# Side-chain changes in an antibody Fv against a bacterial glutathione S-transferase

The site addressed on this bacterial glutathione S-transferase posed a mixed chemical problem. Its strands and loops placed prolines, leucines and aromatic rings beside acidic side chains and exposed backbone, so a binder had to cover nonpolar surface without depriving the polar groups of partners. All structures and binding effects described here were predicted by computation, and none was measured.

Target sequence: MLLRIASRDEWARDREAGAIPLDPDGFVHCSDPGTVHLPANRVFPGRHDLVLLVIDPEGLPVLWEPGDGDETGPWFPHVYGPVPADAVVAVQEFTPDTDGVFRPPPVL

Starting antibody Fv: VH: QVQLVQSGAEVKKPGASVKVSCKAFGYTFTSSGIHWVRQAPGQGLEWVGWIFPRYAITKYAQKFQGRVTMTRDTSISTAYMELSRLRSDDTAVYYCARHRNIPRYNFGDVWGQGTMVTVSS VL: DIQMTQSPSSVSASVGDRVTIACRASQDIRKHLNWYQQRPGKAPQLLIYAADNLESGVPSRFSGSGSGTDFTLTINSLQPEDFATYYCQQFIQIRSTFGGGTKLEIK

Predicted structure:
């Protein structure tokens, strides 16, 4: 399973449109459960409006690549195509702990 | 069961083009990527590029950018790699391989038998 | 690019022998290493992925080990069908690189 961080509003729009579109850099950024807190803390610090989109990767153009080209750092699944809305099999709330820090989700 | 079958050996002159085919059997062709990899005689294997057949999305090694084109025909479950402006150092066996991944790892799980391309005067 | 060095380039062995093939990466690739087998006249086959994971349907006499820069493929109790060429591949980058191969020949 892949995880996509989105706001509730972004997911509502993408679900209505039928797909999660490519991000500006040419793929859909996703994570695994062990690393999803890293982009959450870097890109979305302190946000309380986030959800995790749980994605079935079957038939999707997934390549696992190092984040920001740092081969010594964590690896992320990059989806080189739009993700159909029906590939999202669950939606979970994703909020920081009381200290404002996102931690790896307990589910999955 | 799952198998990739490539076209036969090619002999070409410098400056020509070659188009190698890779026909897939035993799985849903549009659901997995195809890597192209070559090996010059006595050398290590070298990644050429990747195509995802459903959307015809491609990614090429920078060394081959502008000379390689990867395409497919989904009606016959076949991927193609075309290399233009051939030179003698393009002499190699060209392989196709089906992309597979697990969290954090990519690999080719099924390989074609290889296609020898010889570029000589 | 990350260079992969295989040794030996060829090895002669008898049925029943234990054979070890080495692969060295020019830099740390963690466990991002795959092993492939190609029998004469046949398509290459995946044996080992992520350094030490045996692909489904591959006999248990094959094993992989290593992390970082030094990796080993081991064949216990060599069988006639194991006479082939073996390749390692780093896949820490999409521009993956492969070793030059090790040809395993009958003695």
């Amino acid at each position: 399973m892949l995880l996509r961080i989105a706001s509730r509003d972004e997911w509502a729009r993408d679900r209505e449109a039928g797909a999660i579109p490519l991000d500006p850099d040419g793929f859909v950024h996703c994570s695994d459960p062990g690393t999803v807190h890293l982009p959450a803390n870097r890109v979305f610090p302190g946000r309380h409006d986030l959800v995790l989109l749980v994605i079935d990767p079957e038939g999707l153009p997934v390549l696992w690549e190092p984040g920001d080209g740092d081969e010594t750092g964590p690896w992320f699944p990059h989806v080189y195509g739009p993700v159909p809305a029906d590939a999202v099999v669950a939606v979970q709330e994703f909020t920081p702990d009381t200290d404002g820090v996102f931690r790896p989700p307990p589910v999955l | 069961q799952v198998q990739l079958v490539q076209s036969g050996a090619e002999v070409k002159k410098p400056g020509a083009s070659v188009k190698v085919s890779c026909k897939a059997f035993g799985y849903t062709f549009t659901s997995s990527g195809i890597h192209w990899v070559r090996q010059a005689p006595g050398q290590g294997l070298e990644w050429v590029g990747w195509i995802f057949p459903r959307y015809a999305i491609t990614k090429y090694a920078q060394k081959f950018q502008g000379r390689v084109t990867m395409t497919r025909d989904t009606s016959i479950s076949t991927a193609y790699m075309e290399l233009s402006r051939l030179r003698s150092d393009d002499t190699a066996v060209y392989y196709c391989a089906r992309h597979r991944n697990i969290p954090r790892y990519n690999f080719g799980d099924v390989w074609g038998q290889g296609t020898m391309v010889t570029v000589s005067s | 690019d990350i260079q992969m060095t295989q040794s030996p380039s060829s090895v002669s062995a008898s049925v029943g022998d234990r054979v070890t093939i080495a692969c060295r990466a020019s830099q740390d690739i963690r466990k991002h290493l795959n092993w492939y087998q190609q029998r004469p006249g046949k398509a290459p086959q995946l044996l080992i992925y992520a350094a030490d994971n045996l692909e489904s349907g591959v006999p248990s006499r094959f094993s992989g080990s290593g992390s970082g820069t030094d990796f080993t493929l081991t064949i216990n109790s060599l069988q006639p069908e194991d006479f082939a060429t073996y390749y390692c591949q780093q896949f820490i980058q999409i521009r993956s690189t492969f070793g030059g191969g090790t040809k395993l020949e009958i003695k």

Binder residues carry the prefix H: (heavy chain) or L: (light chain), and target residues have no prefix. Numbering is sequential along each chain and follows no antibody scheme. The starting design served as the first running best.

## 1. H:Y55F/H:P103G/L:Q93R

In the starting design, H:Y55 in CDR-H2 rested on P61, H:P103 in CDR-H3 lay against W64, and L:Q93 in CDR-L3 hydrogen-bonded to E71. With all three changed, the variant was expected to be a stronger binder, and it became the running best.

The pose shifted. H:F55 contacted L60, P61 and P82, L:R93 formed salt bridges with E65 and E71, and H:G103 had no lasting partner. Elsewhere, H:W50 lost contact with L63 and H:N101 with W64. Better nonpolar packing and charge pairing were both plausible reasons, but this variant could not separate the changes.

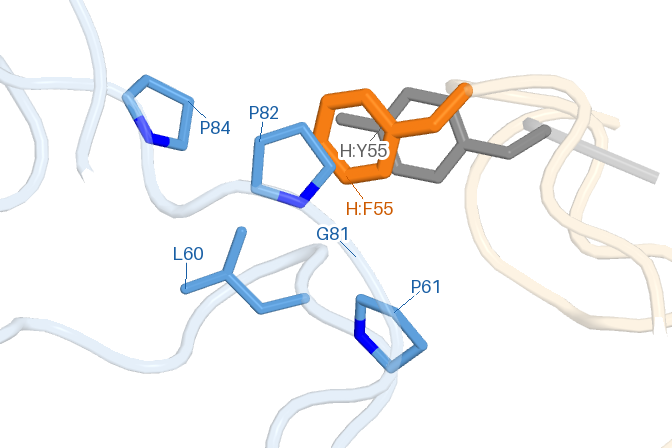
H:Y55F beside L60, P61, G81, P82 and P84, with the old side chain in gray, the new one in orange and target residues in blue. Each close-up shows one of several predicted models, with close polar atoms joined by dashes; some don't hold up in repeat predictions, and the text doesn't count them.

## 2. H:N101I

H:N101 in CDR-H3, which made no persistent target contact in the running best, was changed to isoleucine. Predicted binding was essentially unchanged, and the running best was kept. The isoleucine only grazed V62, while L:Q27 gained a hydrogen bond to E71. In this pose, the position seemed to contribute little with either side chain.

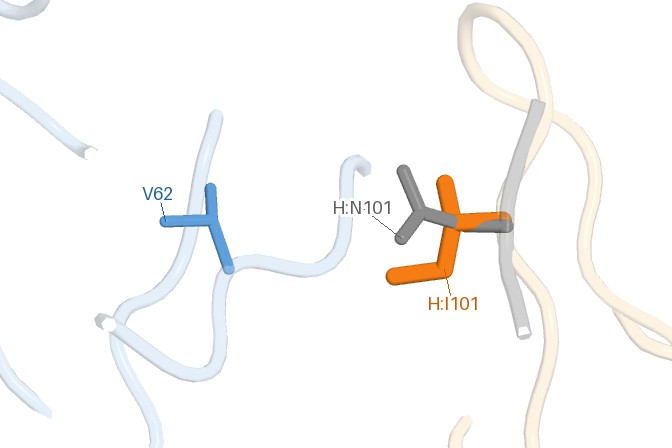
H:N101I beside target V62.

## 3. H:R54L

Leucine replaced H:R54, a CDR-H2 residue that hydrogen-bonded to the backbone of G59. The result was expected to be a much weaker binder and was set aside. It could not be placed reliably on the target, so its contacts were unknown. A leucine side chain cannot donate a hydrogen bond, which made loss of the G59 link a likely cause.

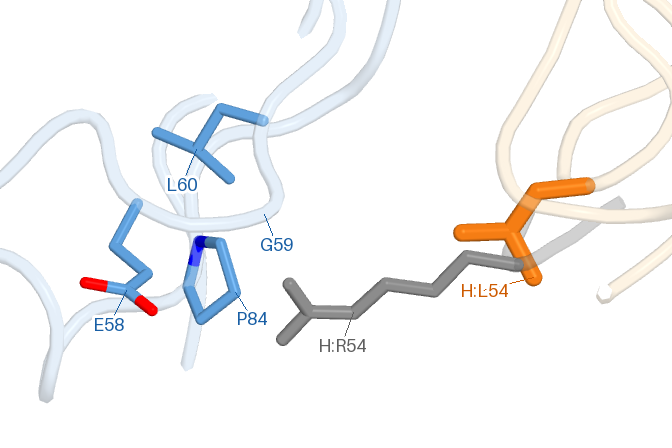
H:R54L with target E58, G59, L60 and P84.

## 4. L:I92E

L:I92 in CDR-L3, which lay against P66 and W75, was changed to glutamate. A much weaker binder was expected, and isoleucine stayed. No dependable binding geometry emerged. A carboxylate was probably costly to desolvate between a proline and an indole ring, particularly near an acidic stretch of the target.

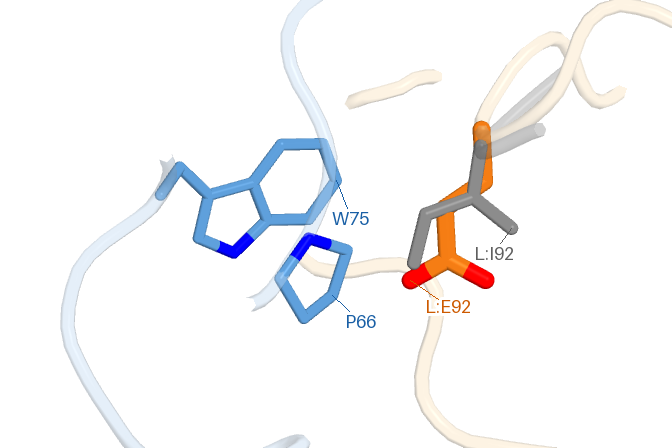
L:I92E beside target P66 and W75.

## 5. H:F52M/H:F55L/L:R30M

This variant changed H:F52, which touched P61, and H:F55, which covered L60, P61 and P82. It also changed L:R30 in CDR-L1, which hydrogen-bonded to the G73 backbone and leaned on W75. The combination was expected to bind much more weakly, and none of it was carried forward.

The modelled complex was too uncertain to assign contacts. Two flat rings and a hydrogen-bond donor had been removed together, and any of these losses could have mattered.

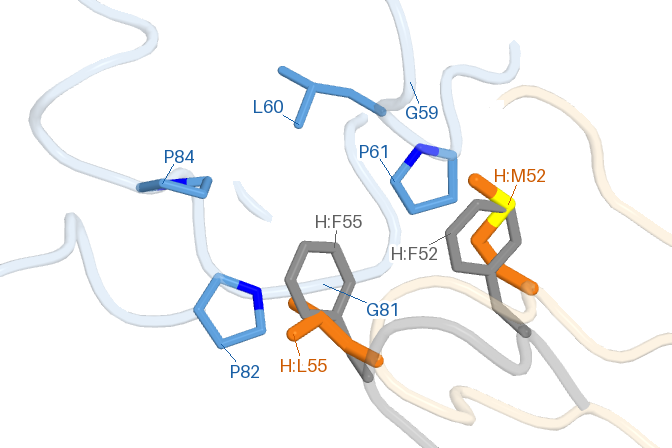
H:F52M/H:F55L with target G59, L60, P61, G81, P82 and P84.

## 6. H:F52N

H:F52, the CDR-H2 ring resting on P61, was changed alone to asparagine. This variant was expected to be a much weaker binder than the running best, which was retained. Its position on the target was unresolved. Aromatic faces pack well against proline, and a small polar amide probably could not supply an equivalent surface.

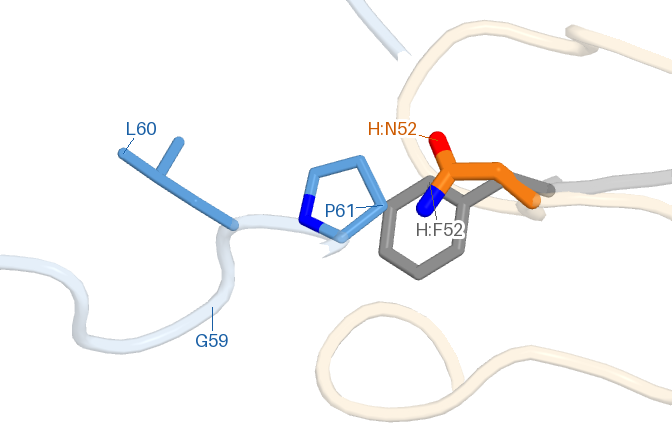
H:F52N beside target G59, L60 and P61.

## 7. H:K59F

Phenylalanine took the place of H:K59, a CDR-H2 residue lying along Y80. The prediction was for a weaker binder, so lysine was kept. No trustworthy pose was obtained, and hence no evidence of stacking with Y80. A flexible lysine may have fitted alongside the tyrosine, with its charge in water, where a rigid ring could not.

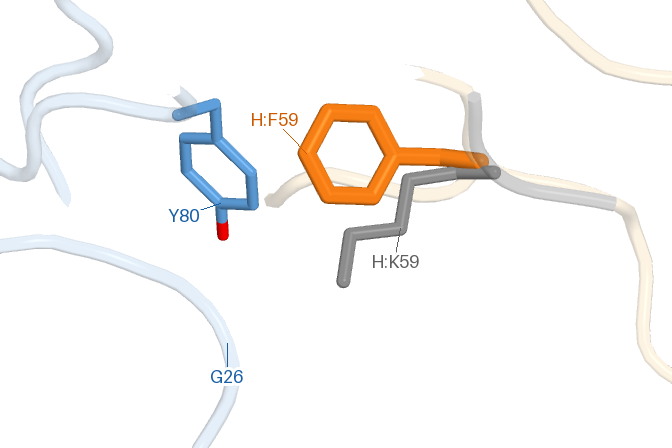
H:K59F laid onto the earlier design's pose, with target G26 and Y80.

## 8. L:R30M

The change of L:R30 to methionine was next made alone, replacing the residue that engaged the G73 backbone and W75. The variant was expected to be a weaker binder and was not adopted.

Its contacts could not be established. Methionine retains a long side chain but lacks the guanidinium group, so the missing hydrogen bond was a possible cause. The predicted loss was smaller than in variant 5, suggesting that one or both heavy-chain changes had added to the penalty there.

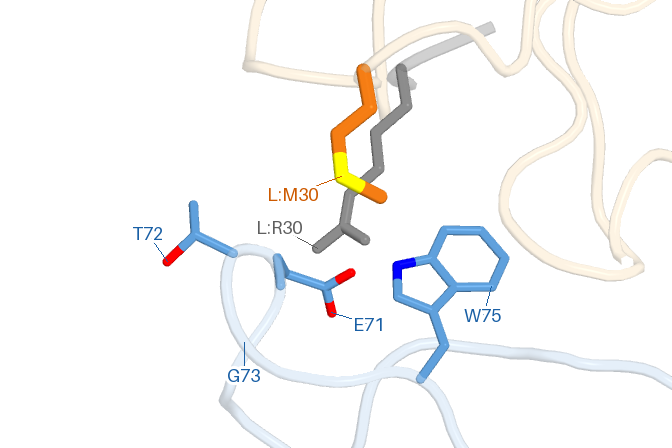
L:R30M with target E71, T72, G73 and W75.

## 9. H:F55Y

H:F55, in contact with L60, P61 and P82, was returned to the original tyrosine while H:G103 and L:R93 remained. Much weaker binding was expected, and phenylalanine was retained.

The variant had no well-defined pose. Since only a hydroxyl had been added, the nonpolar patch probably lacked either room or a hydrogen-bond partner for it. This supported a role for H:Y55F in variant 1, at least in the presence of the other two changes.

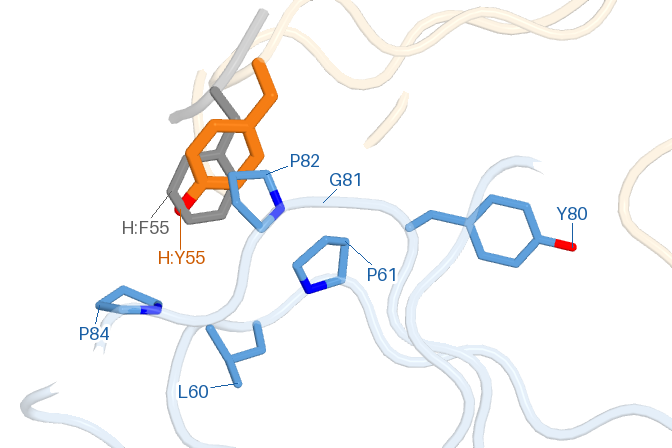
H:F55Y with target L60, P61, Y80, G81, P82 and P84.

## 10. L:F91G

L:F91 in CDR-L3, which only brushed L63, was changed to glycine. The variant was expected to be a much weaker binder and was dropped. It could not be positioned with confidence, and the marginal original contact did not explain so large an effect. The ring may have supported the neighboring binder loops, or glycine may have made CDR-L3 too flexible.

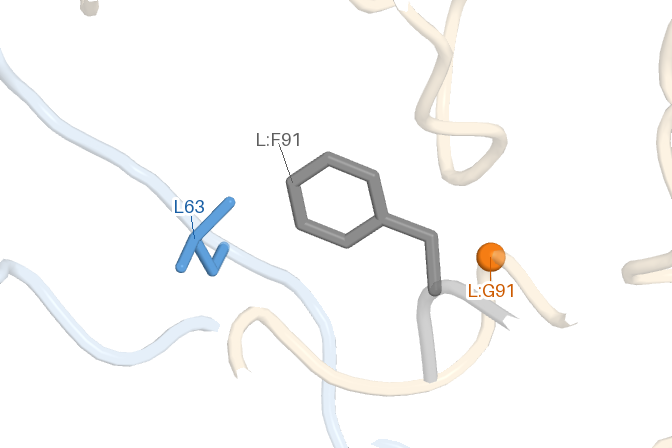
L:F91G beside target L63.

## 11. H:R54G

Changing H:R54 to glycine removed the side chain that reached the G59 backbone. Predicted binding was much weaker, leaving the running best as it was. No reliable complex was modelled. Because a bulky nonpolar side chain and no side chain at all fared alike, loss of the arginine seemed a better explanation than a clash from its replacement.

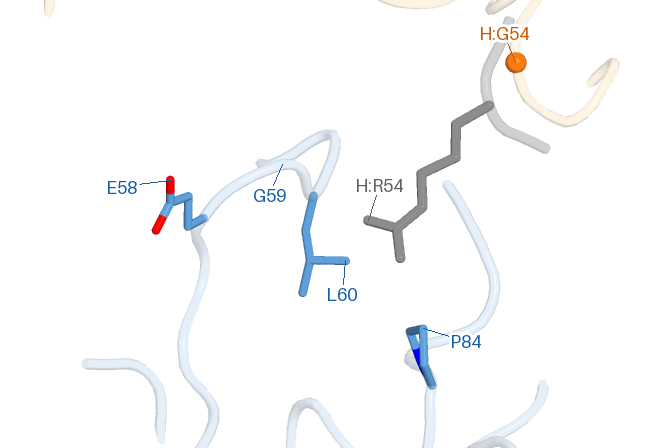
H:R54G with target E58, G59, L60 and P84.

## 12. H:F52K/H:R104L/L:I92R

Before these changes, H:F52 touched P61, H:R104 in CDR-H3 formed a salt bridge with D32 and lay on W64, and L:I92 contacted P66 and W75. Together the changes were expected to give a much weaker binder, and all were discarded.

The binding geometry was uncertain. The variant put charges at two nonpolar contacts and removed the charge from an ion pair. Each change was plausibly unfavorable, but their shares could not be distinguished.

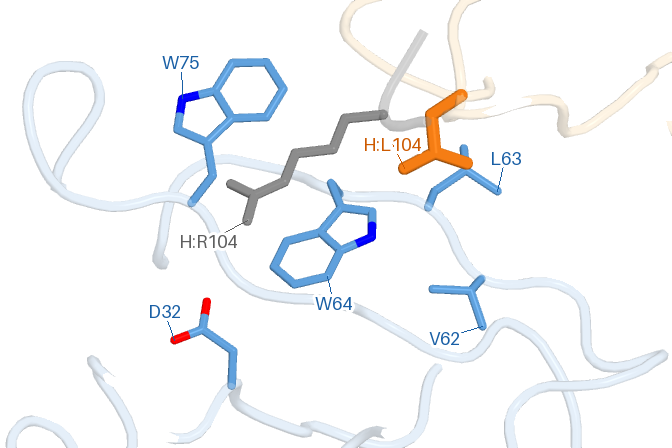
H:R104L laid onto the earlier design's pose, with target D32, V62, L63, W64 and W75.

## 13. H:F52Y

Tyrosine replaced H:F52, adding a hydroxyl to the ring that met P61. A much weaker binder was expected, so the change was not kept. No convincing pose was found. Taken with the asparagine variant, this suggested that the position needed a ring without a polar tip, perhaps because space near G59 to P61 was tight.

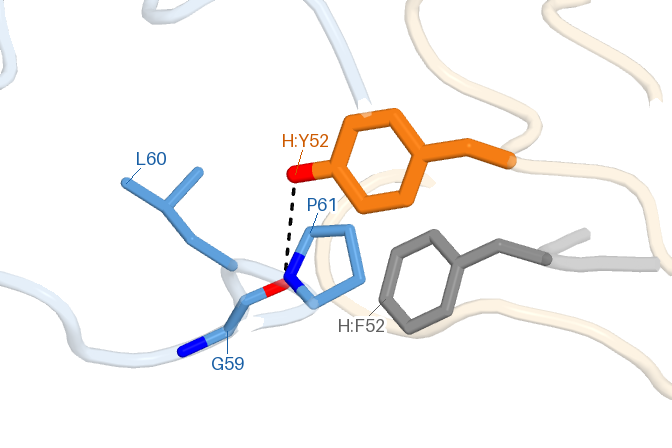
H:F52Y beside target G59, L60 and P61.

## 14. H:R54A

H:R54, the hydrogen-bond partner of the G59 backbone, was shortened to alanine. This variant was expected to bind much more weakly, and arginine again remained. Its placement on the target was unclear. Alanine does not loosen a loop as glycine does, so the simplest reading of all three replacements was that the arginine's reach and hydrogen bonding mattered.

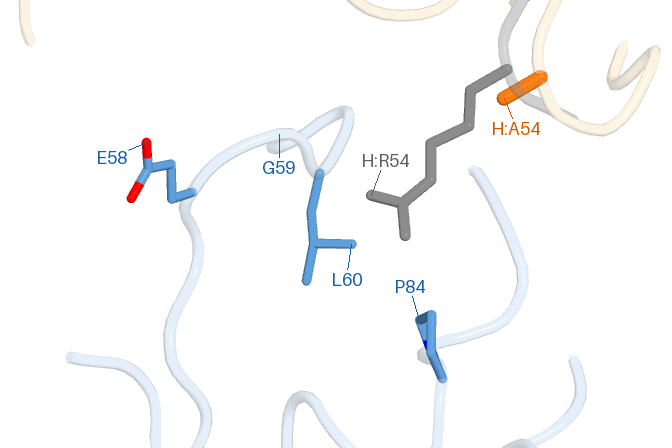
H:R54A with target E58, G59, L60 and P84.

## 15. H:R104F

H:R104, which paired with D32 and lay against W64, was changed alone to phenylalanine. The expected result was a much weaker binder, and the running best stood. New contacts could not be assigned. A phenyl ring could in principle pack against tryptophan but could not pair with aspartate, which pointed to the lost salt bridge. The leucine in variant 12 shared that limitation.

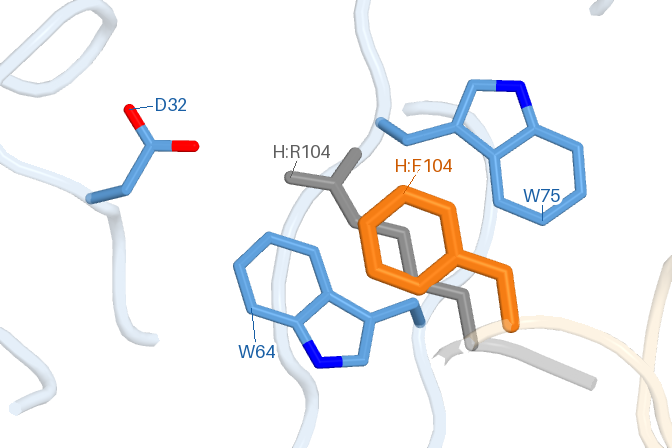
H:R104F laid beside target D32, W64 and W75.

## 16. L:I92A

L:I92, in contact with P66 and W75, was trimmed to alanine. The variant was expected to be a much stronger binder and became the running best.

L:A92 kept the W75 contact but no longer touched P66, and the adjacent L:F91 now settled against L63. The branched isoleucine may have crowded this region, whereas a methyl group let CDR-L3 seat more closely. A preference for a small nonpolar residue also fitted the variants that had placed glutamate or arginine here.

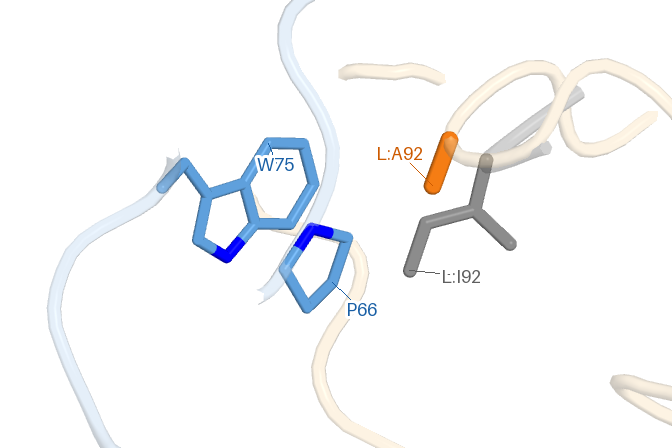
L:I92A beside target P66 and W75.

## 17. H:I57T

In the design carrying L:A92, threonine replaced H:I57, a CDR-H2 residue that touched P82. A stronger binder was expected, and the change entered the running best.

H:T57 hydrogen-bonded to the backbone of Y80 and made close contact with Y80 and G81 instead of P82. Threonine keeps the β-branching of isoleucine while adding a hydroxyl, so the gain probably came from satisfying a backbone polar group while still packing against the loop.

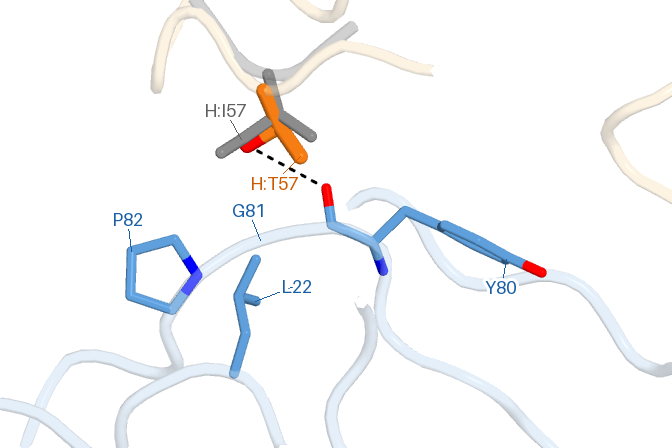
H:I57T with target L22, Y80, G81 and P82.

## The resulting design and what the predictions favored

The best design overall was variant 17, which carried H:Y55F/H:I57T/H:P103G/L:I92A/L:Q93R. It was expected to be a much stronger binder than the starting Fv, and its interface was modelled with confidence.

Final sequence: VH: QVQLVQSGAEVKKPGASVKVSCKAFGYTFTSSGIHWVRQAPGQGLEWVGWIFPRFATTKYAQKFQGRVTMTRDTSISTAYMELSRLRSDDTAVYYCARHRNIGRYNFGDVWGQGTMVTVSS VL: DIQMTQSPSSVSASVGDRVTIACRASQDIRKHLNWYQQRPGKAPQLLIYAADNLESGVPSRFSGSGSGTDFTLTINSLQPEDFATYYCQQFARIRSTFGGGTKLEIK

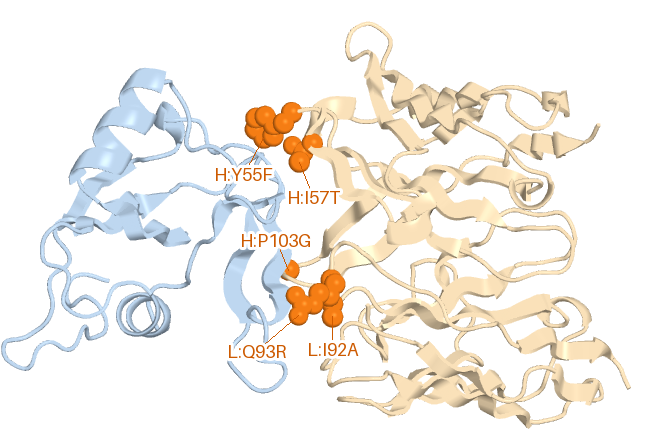
The whole final complex, with the target in pale blue, the binder in pale orange and side chains that differ from the start as orange spheres.

Some contacts differed from those in earlier models. L:R93 now lay against P66 and hydrogen-bonded to its backbone, without the earlier salt bridges, and L:R30 retained only its contact with W75. H:W50 on P61 and Y80, H:H99 on L63, L:H32 on W75 and L:I94 on L63 and Y80 also formed part of the interface, but were never varied.

The predictions favored phenylalanine at H:52 and H:55, against the nonpolar surface around P61. Beside these rings they favored side chains that hydrogen-bond to the target backbone, namely arginine at H:54 for G59 and threonine at H:57 for Y80, with lysine preferred to phenylalanine at H:59. Around the target's tryptophans, they favored arginine at H:104 to pair with D32 and cover W64, and arginine at L:30 and a small nonpolar residue at L:92 against W75. They disfavored hydroxyls on the H:52 and H:55 rings, charge at L:92, removal of the L:F91 ring, and nonpolar replacements for the arginines at H:54, H:104 and L:30.